Designing a minibinder for a type I restriction modification specificity protein

The surface covered by the binder was largely helical, with a stretch of aromatic and aliphatic side chains bordered by charged ones. It belonged to a type I restriction modification DNA specificity domain-containing protein from Gammaproteobacteria.

Target sequence: MASNWEAKTLNDICEKITDGAHNSPQSVVNGKPMASVKDLTRFGIDLSEARLIAIDEFEKLVNQGCRPEVGDVLIAKDGNSALDTVCNVKKPLDAVLLSSVAILRPNKKLVDSDFLKYYFSSNITIEYLKTNFISGAAIPRVVLKDFKKAEIKLPPLGVQKKYLAFLIHLTTKSN

Starting minibinder, 79 residues: SDELLDRLARIFMLIIGFQFMGDEWFTERDRRLARRLEREEPEAVRQLRQFFRMFRREGITDETDDEDFMRLLRREFGD

The binder's first helix ran from target R42 and F43, across Y118 and Y119, to W5. Its second helix lay beside target N123, I124 and E127, while the third and fourth met the target helix bearing K162, Y163 and F166. All structures and binding effects here were computed, not measured, and may be mistaken. Each candidate was compared with the reference, meaning the best design up to that point.

1. Benchmarked against the starting design, the D62L/G78T variant ranked far lower for predicted binding. Both edits lay in binder loops. D62 had rested on target P156 and made hydrogen bonds with G158 and K162, while the backbone of binder G78 had bonded to target H169. The candidate could not be placed reliably on the target, so there were no new contacts to explain the loss or assign it to either edit.

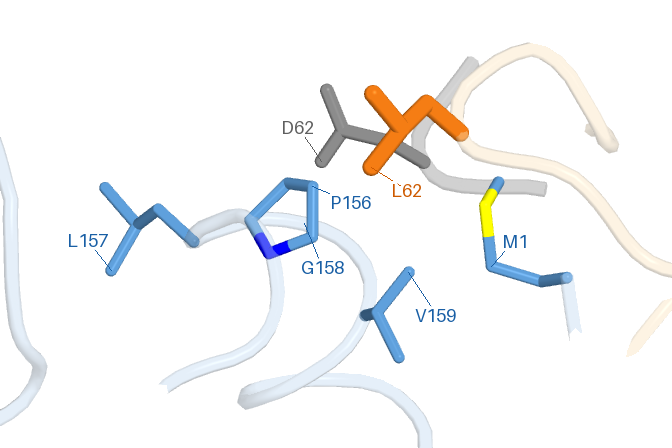
Binder edit D62L near target P156, G158 and V159, with the old side chain gray, the new one orange and target residues blue. Only one of the repeated predictions is pictured each time, with dashes for its possible hydrogen bonds; the discussion ignores those that don't recur across predictions.

2. When L4Y/A9K was assessed, the binder was predicted to underperform the reference. In helix 1, L4 had touched target T171, but tyrosine found no lasting partner. A9 had sat against target Y118, and lysine added a hydrogen bond to it and reached L167. Meanwhile, binder L5 lost target L167 and binder E3 lost F43. The long lysine may have unsettled the helix, although the two edits were not separated.

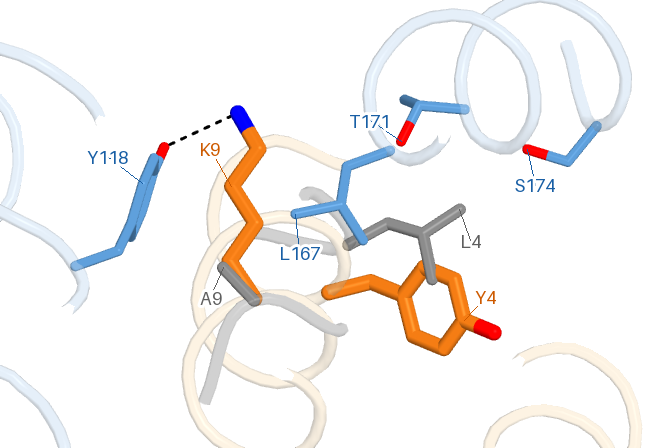
Binder edits A9K and L4Y with target Y118, L167 and T171.

3. The binder was modified through F20H/L48I, and its predicted affinity rose. Histidine in helix 1 lay against target W5, as phenylalanine had, and isoleucine in helix 3 kept leucine's contact with target F166. A smaller, more polar ring may have suited the edge of the site, but the unchanged partners did not explain the gain. Both edits were carried forward into a new reference.

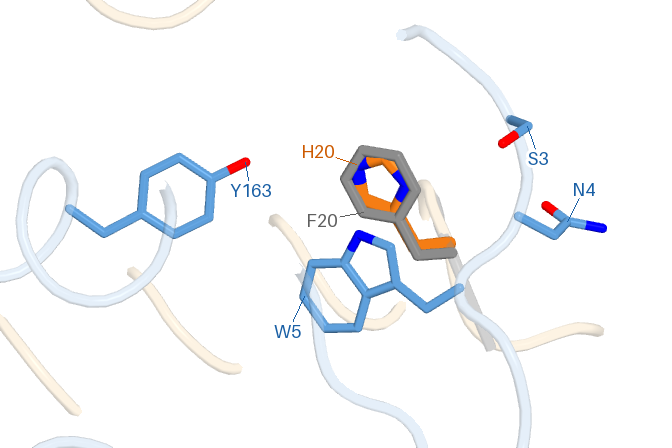
Binder edit F20H with target S3, N4, W5 and Y163.

4. In the modelled complex, F12I/M21L was a strongly affinity-reducing change. F12 in helix 1 had fitted against target Y163, F166 and L167, and isoleucine no longer reached Y163. Farther along that helix, leucine at 21 stayed beside target K153 but lost its backbone hydrogen bond there and traded Y119 for W5. These branched side chains probably could not match a broad ring and a flexible methionine, though either loss might have dominated.

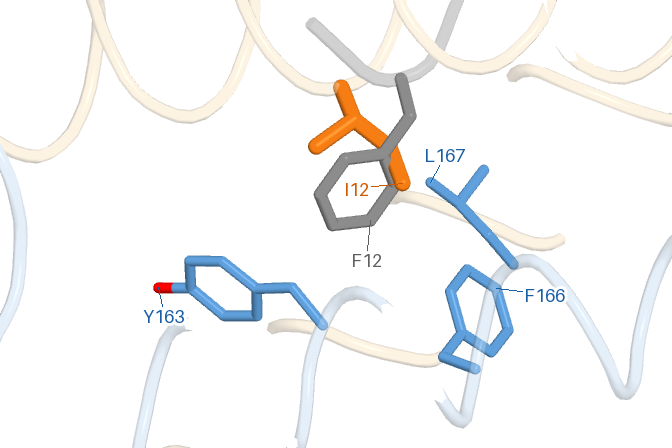
Binder edit F12I with target Y163, F166 and L167.

5. With L4E/D30S, binding was expected to be comparable to that of the reference. Glutamate at binder position 4 still touched target T171, so that contact did not require leucine. In helix 2, serine exchanged aspartate's contact with target I124 for a hydrogen bond to E127. Elsewhere, binder W25 gained target Y119 while binder M21 lost K153, and such shifts may have cancelled out.

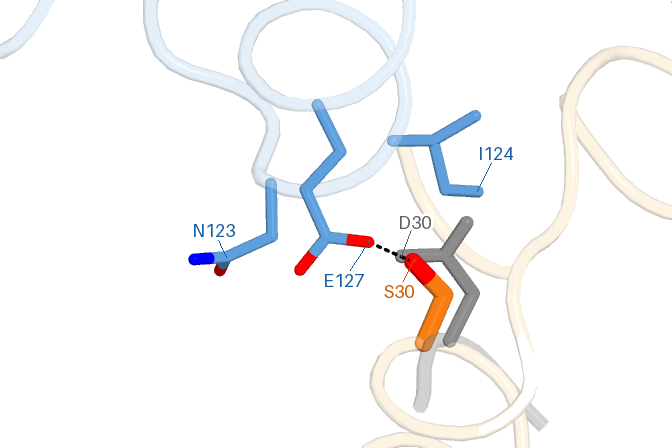
Binder edit D30S with target N123, I124 and E127.

6. Set against the reference, the H20Y/M70N variant ranked about equally for predicted binding. Tyrosine kept histidine's contact with target W5 and extended to S3, suggesting that several kinds of ring could serve there. M70 in helix 4 had only grazed target A165, so little was apparently given up when asparagine made no consistent contact.

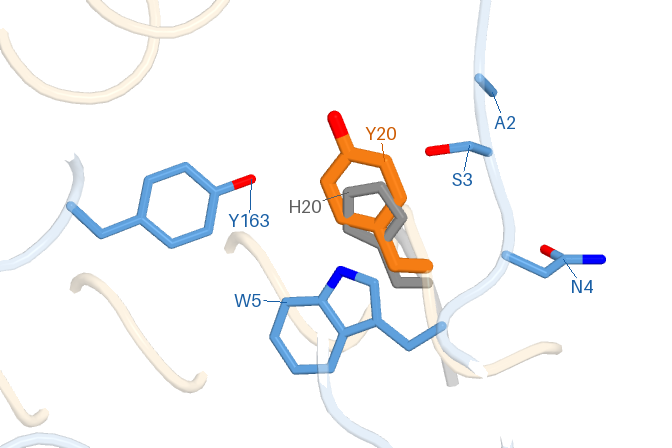
Binder edit H20Y with target A2, S3 and W5.

7. On assessment of F26H/D62L, the binder was predicted to perform like the reference. Histidine at loop position 26 stayed against target I124. Leucine at 62 preserved what aspartate did in this reference, touching target P156 and G158 and bonding to K162 through its backbone. This tolerance suggested that the first candidate had suffered from G78T or from the pairing, although the surrounding sequence also differed.

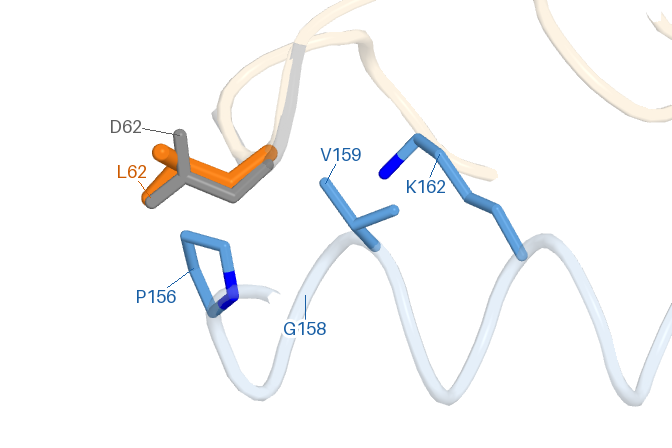
Binder edit D62L with target P156, G158 and K162.

8. The binder was altered by I16A/F26I, and its computed affinity rose. Alanine in helix 1 kept target W5 but gave up Y163, while isoleucine in the following loop kept target I124. The gains came at other positions: binder M13 reached target W5, M21 reached I124, and R29 settled against E127. Smaller side chains may have let their neighbors seat more closely, but neither edit could be credited alone. Both joined F20H/L48I in the reference.

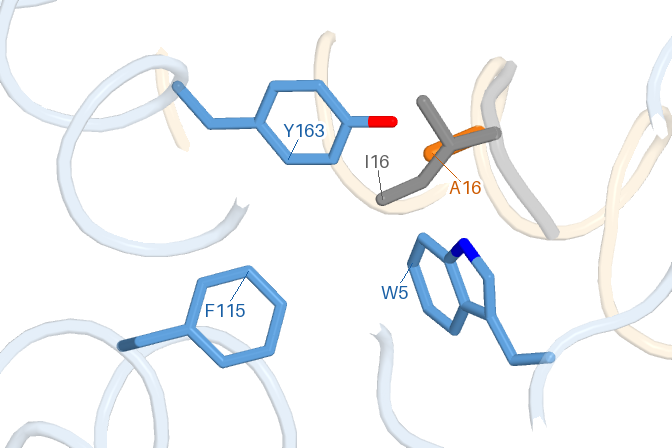
Binder edit I16A with target W5, F115 and Y163.

9. For the bound minibinder, I60P/D79L was predicted to be an affinity-reducing change. Loop residue I60 had leaned on target K162, whereas proline held no stable contact. At the binder's end, leucine lay against target H169, which aspartate had only brushed. Farther away, binder H20 lost a backbone hydrogen bond with target W5, and binder E24 lost a salt bridge to K153. Proline's rigidity could have reshaped the loop and shifted the binder, though it was not tested alone.

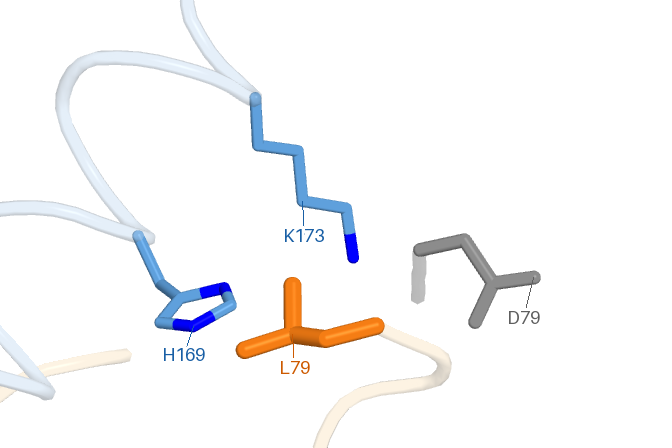
Binder edit D79L with target H169 and K173.

10. With F77Y/G78S in place, predicted binding was comparable to that of the reference. Tyrosine in helix 4 preserved the aromatic contact with target F166 and added a backbone hydrogen bond to K173. Serine lost glycine's backbone bond to target H169 and only skimmed K173. The H169 bond therefore seemed replaceable, and its loss alone was an unlikely explanation for the first candidate.

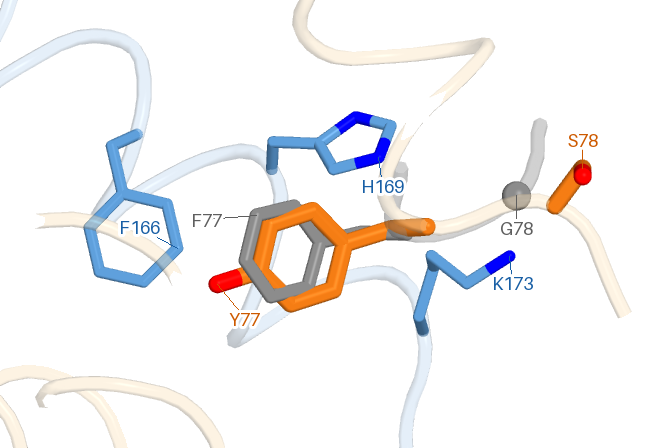
Binder edits F77Y and G78S with target F166, H169 and K173.

11. Compared with the reference, the L8V/L33K variant ranked about level for modelled binding. Shortening residue 8 in helix 1 moved its contact from target L170 to T171. In helix 2, lysine lay against target N123 just as leucine had, plausibly because its long hydrocarbon stem could do similar work beside this polar residue.

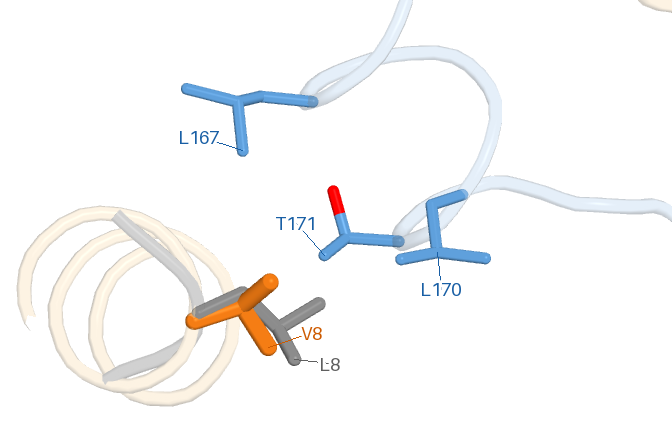
Binder edit L8V with target L167, L170 and T171.

12. When T61W/D79Y was evaluated, the binder was expected to perform much like the reference. Both loop residues had made only glancing contacts. Tryptophan spread over target M1, A2, P156 and V159 and bonded through its backbone to K162. Tyrosine met target K173 and hydrogen bonded to H169, while binder G78 lost its own bond to H169. The added contact brought no clear benefit, perhaps because it involved mobile chain ends.

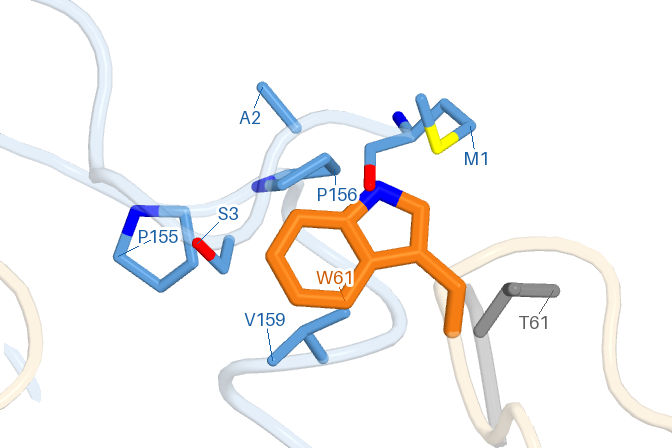
Binder edit T61W with target M1, A2, P156 and V159.

13. The binder was modified through L8F/D30V, and its predicted affinity held steady. Phenylalanine retained target L170 and added T171, while valine kept target I124 but could not make aspartate's hydrogen bond to N123. Together with the earlier L8V and D30S, this suggested that position 8 accepted hydrophobic residues of varied size and that position 30 did not need a charge.

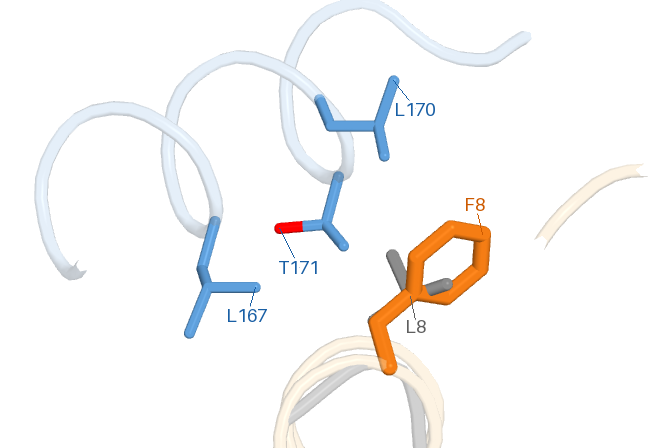
Binder edit L8F with target L167, L170 and T171.

14. In the computed complex, L5A/D66W was an affinity-neutral change. Alanine in helix 1 lost leucine's contact with target L167 and scarcely reached T171. In helix 4, tryptophan replaced a salt bridge to target K162 with contact along K161, K162 and A165. Binder L8 also gained target T171 and binder I48 gained L170, which may have offset the losses.

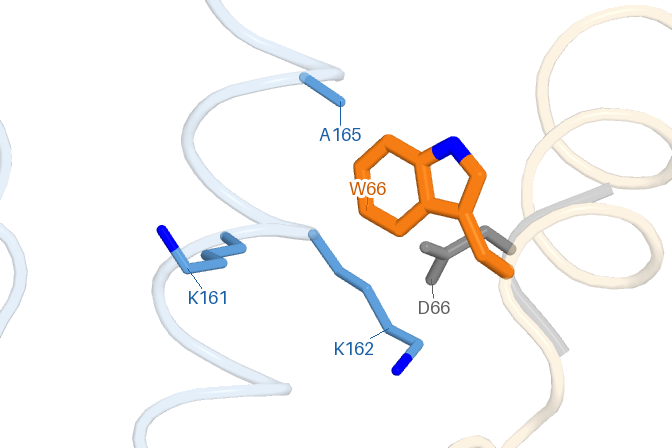
Binder edit D66W with target K161, K162 and A165.

15. Once D2S/E3L was made, binding was predicted to remain comparable. Both positions, at the start of helix 1, still touched target F43, but leucine removed the salt bridge from binder E3 to target R42. That pairing may have been dispensable because binder D6 also supplied a negative charge to the same arginine.

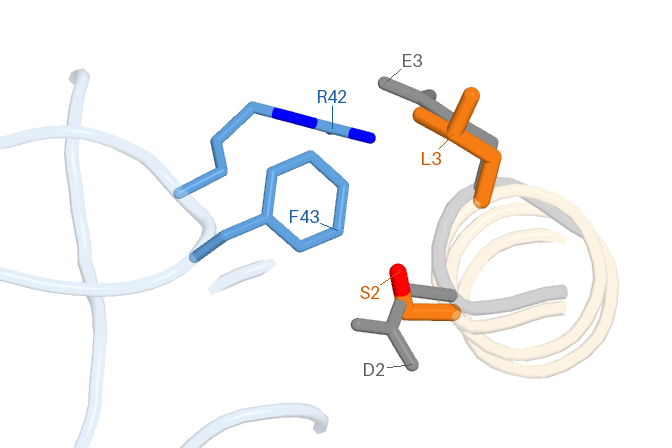
Binder edits E3L and D2S with target R42 and F43.

16. Benchmarked against the reference, the L5A/G22N variant ranked about equally for predicted binding. Alanine again gave up target L167. Loop residue G22 had hardly met target N4, whereas asparagine hydrogen bonded to K153. The backbone bond to target K153 passed from binder M21 to H20, which lost its bonds to target S3 and W5. The hydrogen bonds seemed to have been rearranged without net gain.

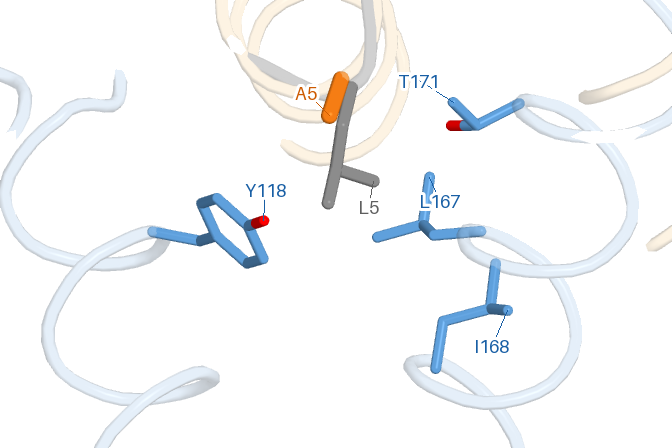
Binder edit L5A with target L167, I168 and T171.

The best design overall was candidate 8, which carried I16A/F20H/F26I/L48I and ranked far above the start for predicted binding, with a confidently modelled interface.

Final sequence: SDELLDRLARIFMLIAGFQHMGDEWITERDRRLARRLEREEPEAVRQIRQFFRMFRREGITDETDDEDFMRLLRREFGD

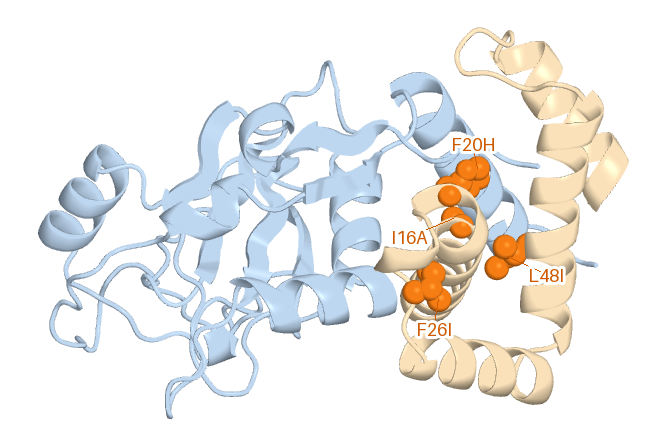
The whole final complex, with the target pale blue, the binder pale orange and the side chains of I16A/F20H/F26I/L48I as orange spheres.

For this target, the predictions favored a closely fitted hydrophobic center. Binder F12, I48, F51, F55 and F77 surrounded target Y163 and F166, while the flexible M13 and M21 lay against target W5 and Y119. The favored pairs were histidine at 20 with isoleucine at 48, and a small alanine at 16 with isoleucine at 26, the latter facing target I124. Around this center, binder I60 rested on target K162, and complementary charges lined the rim: binder D6 with target R42, E24 with K153, and R29 with E127. Many of these positions were never edited, so their roles were inferred from structure alone.

Binder positions 2, 3, 5, 8, 30, 33 and 66 accepted the substitutions tried, and large aromatic residues at 61, 66 and 79 brought no clear predicted gain. The changes to avoid, each seen only as a pair, were branched replacements for F12 and M21, lysine at 9 with tyrosine at 4, proline at 60 with leucine at 79, and threonine at 78 with leucine at 62. Overall, the predictions favored keeping the aromatic center and refining the fit beside it over adding bulk at the edges.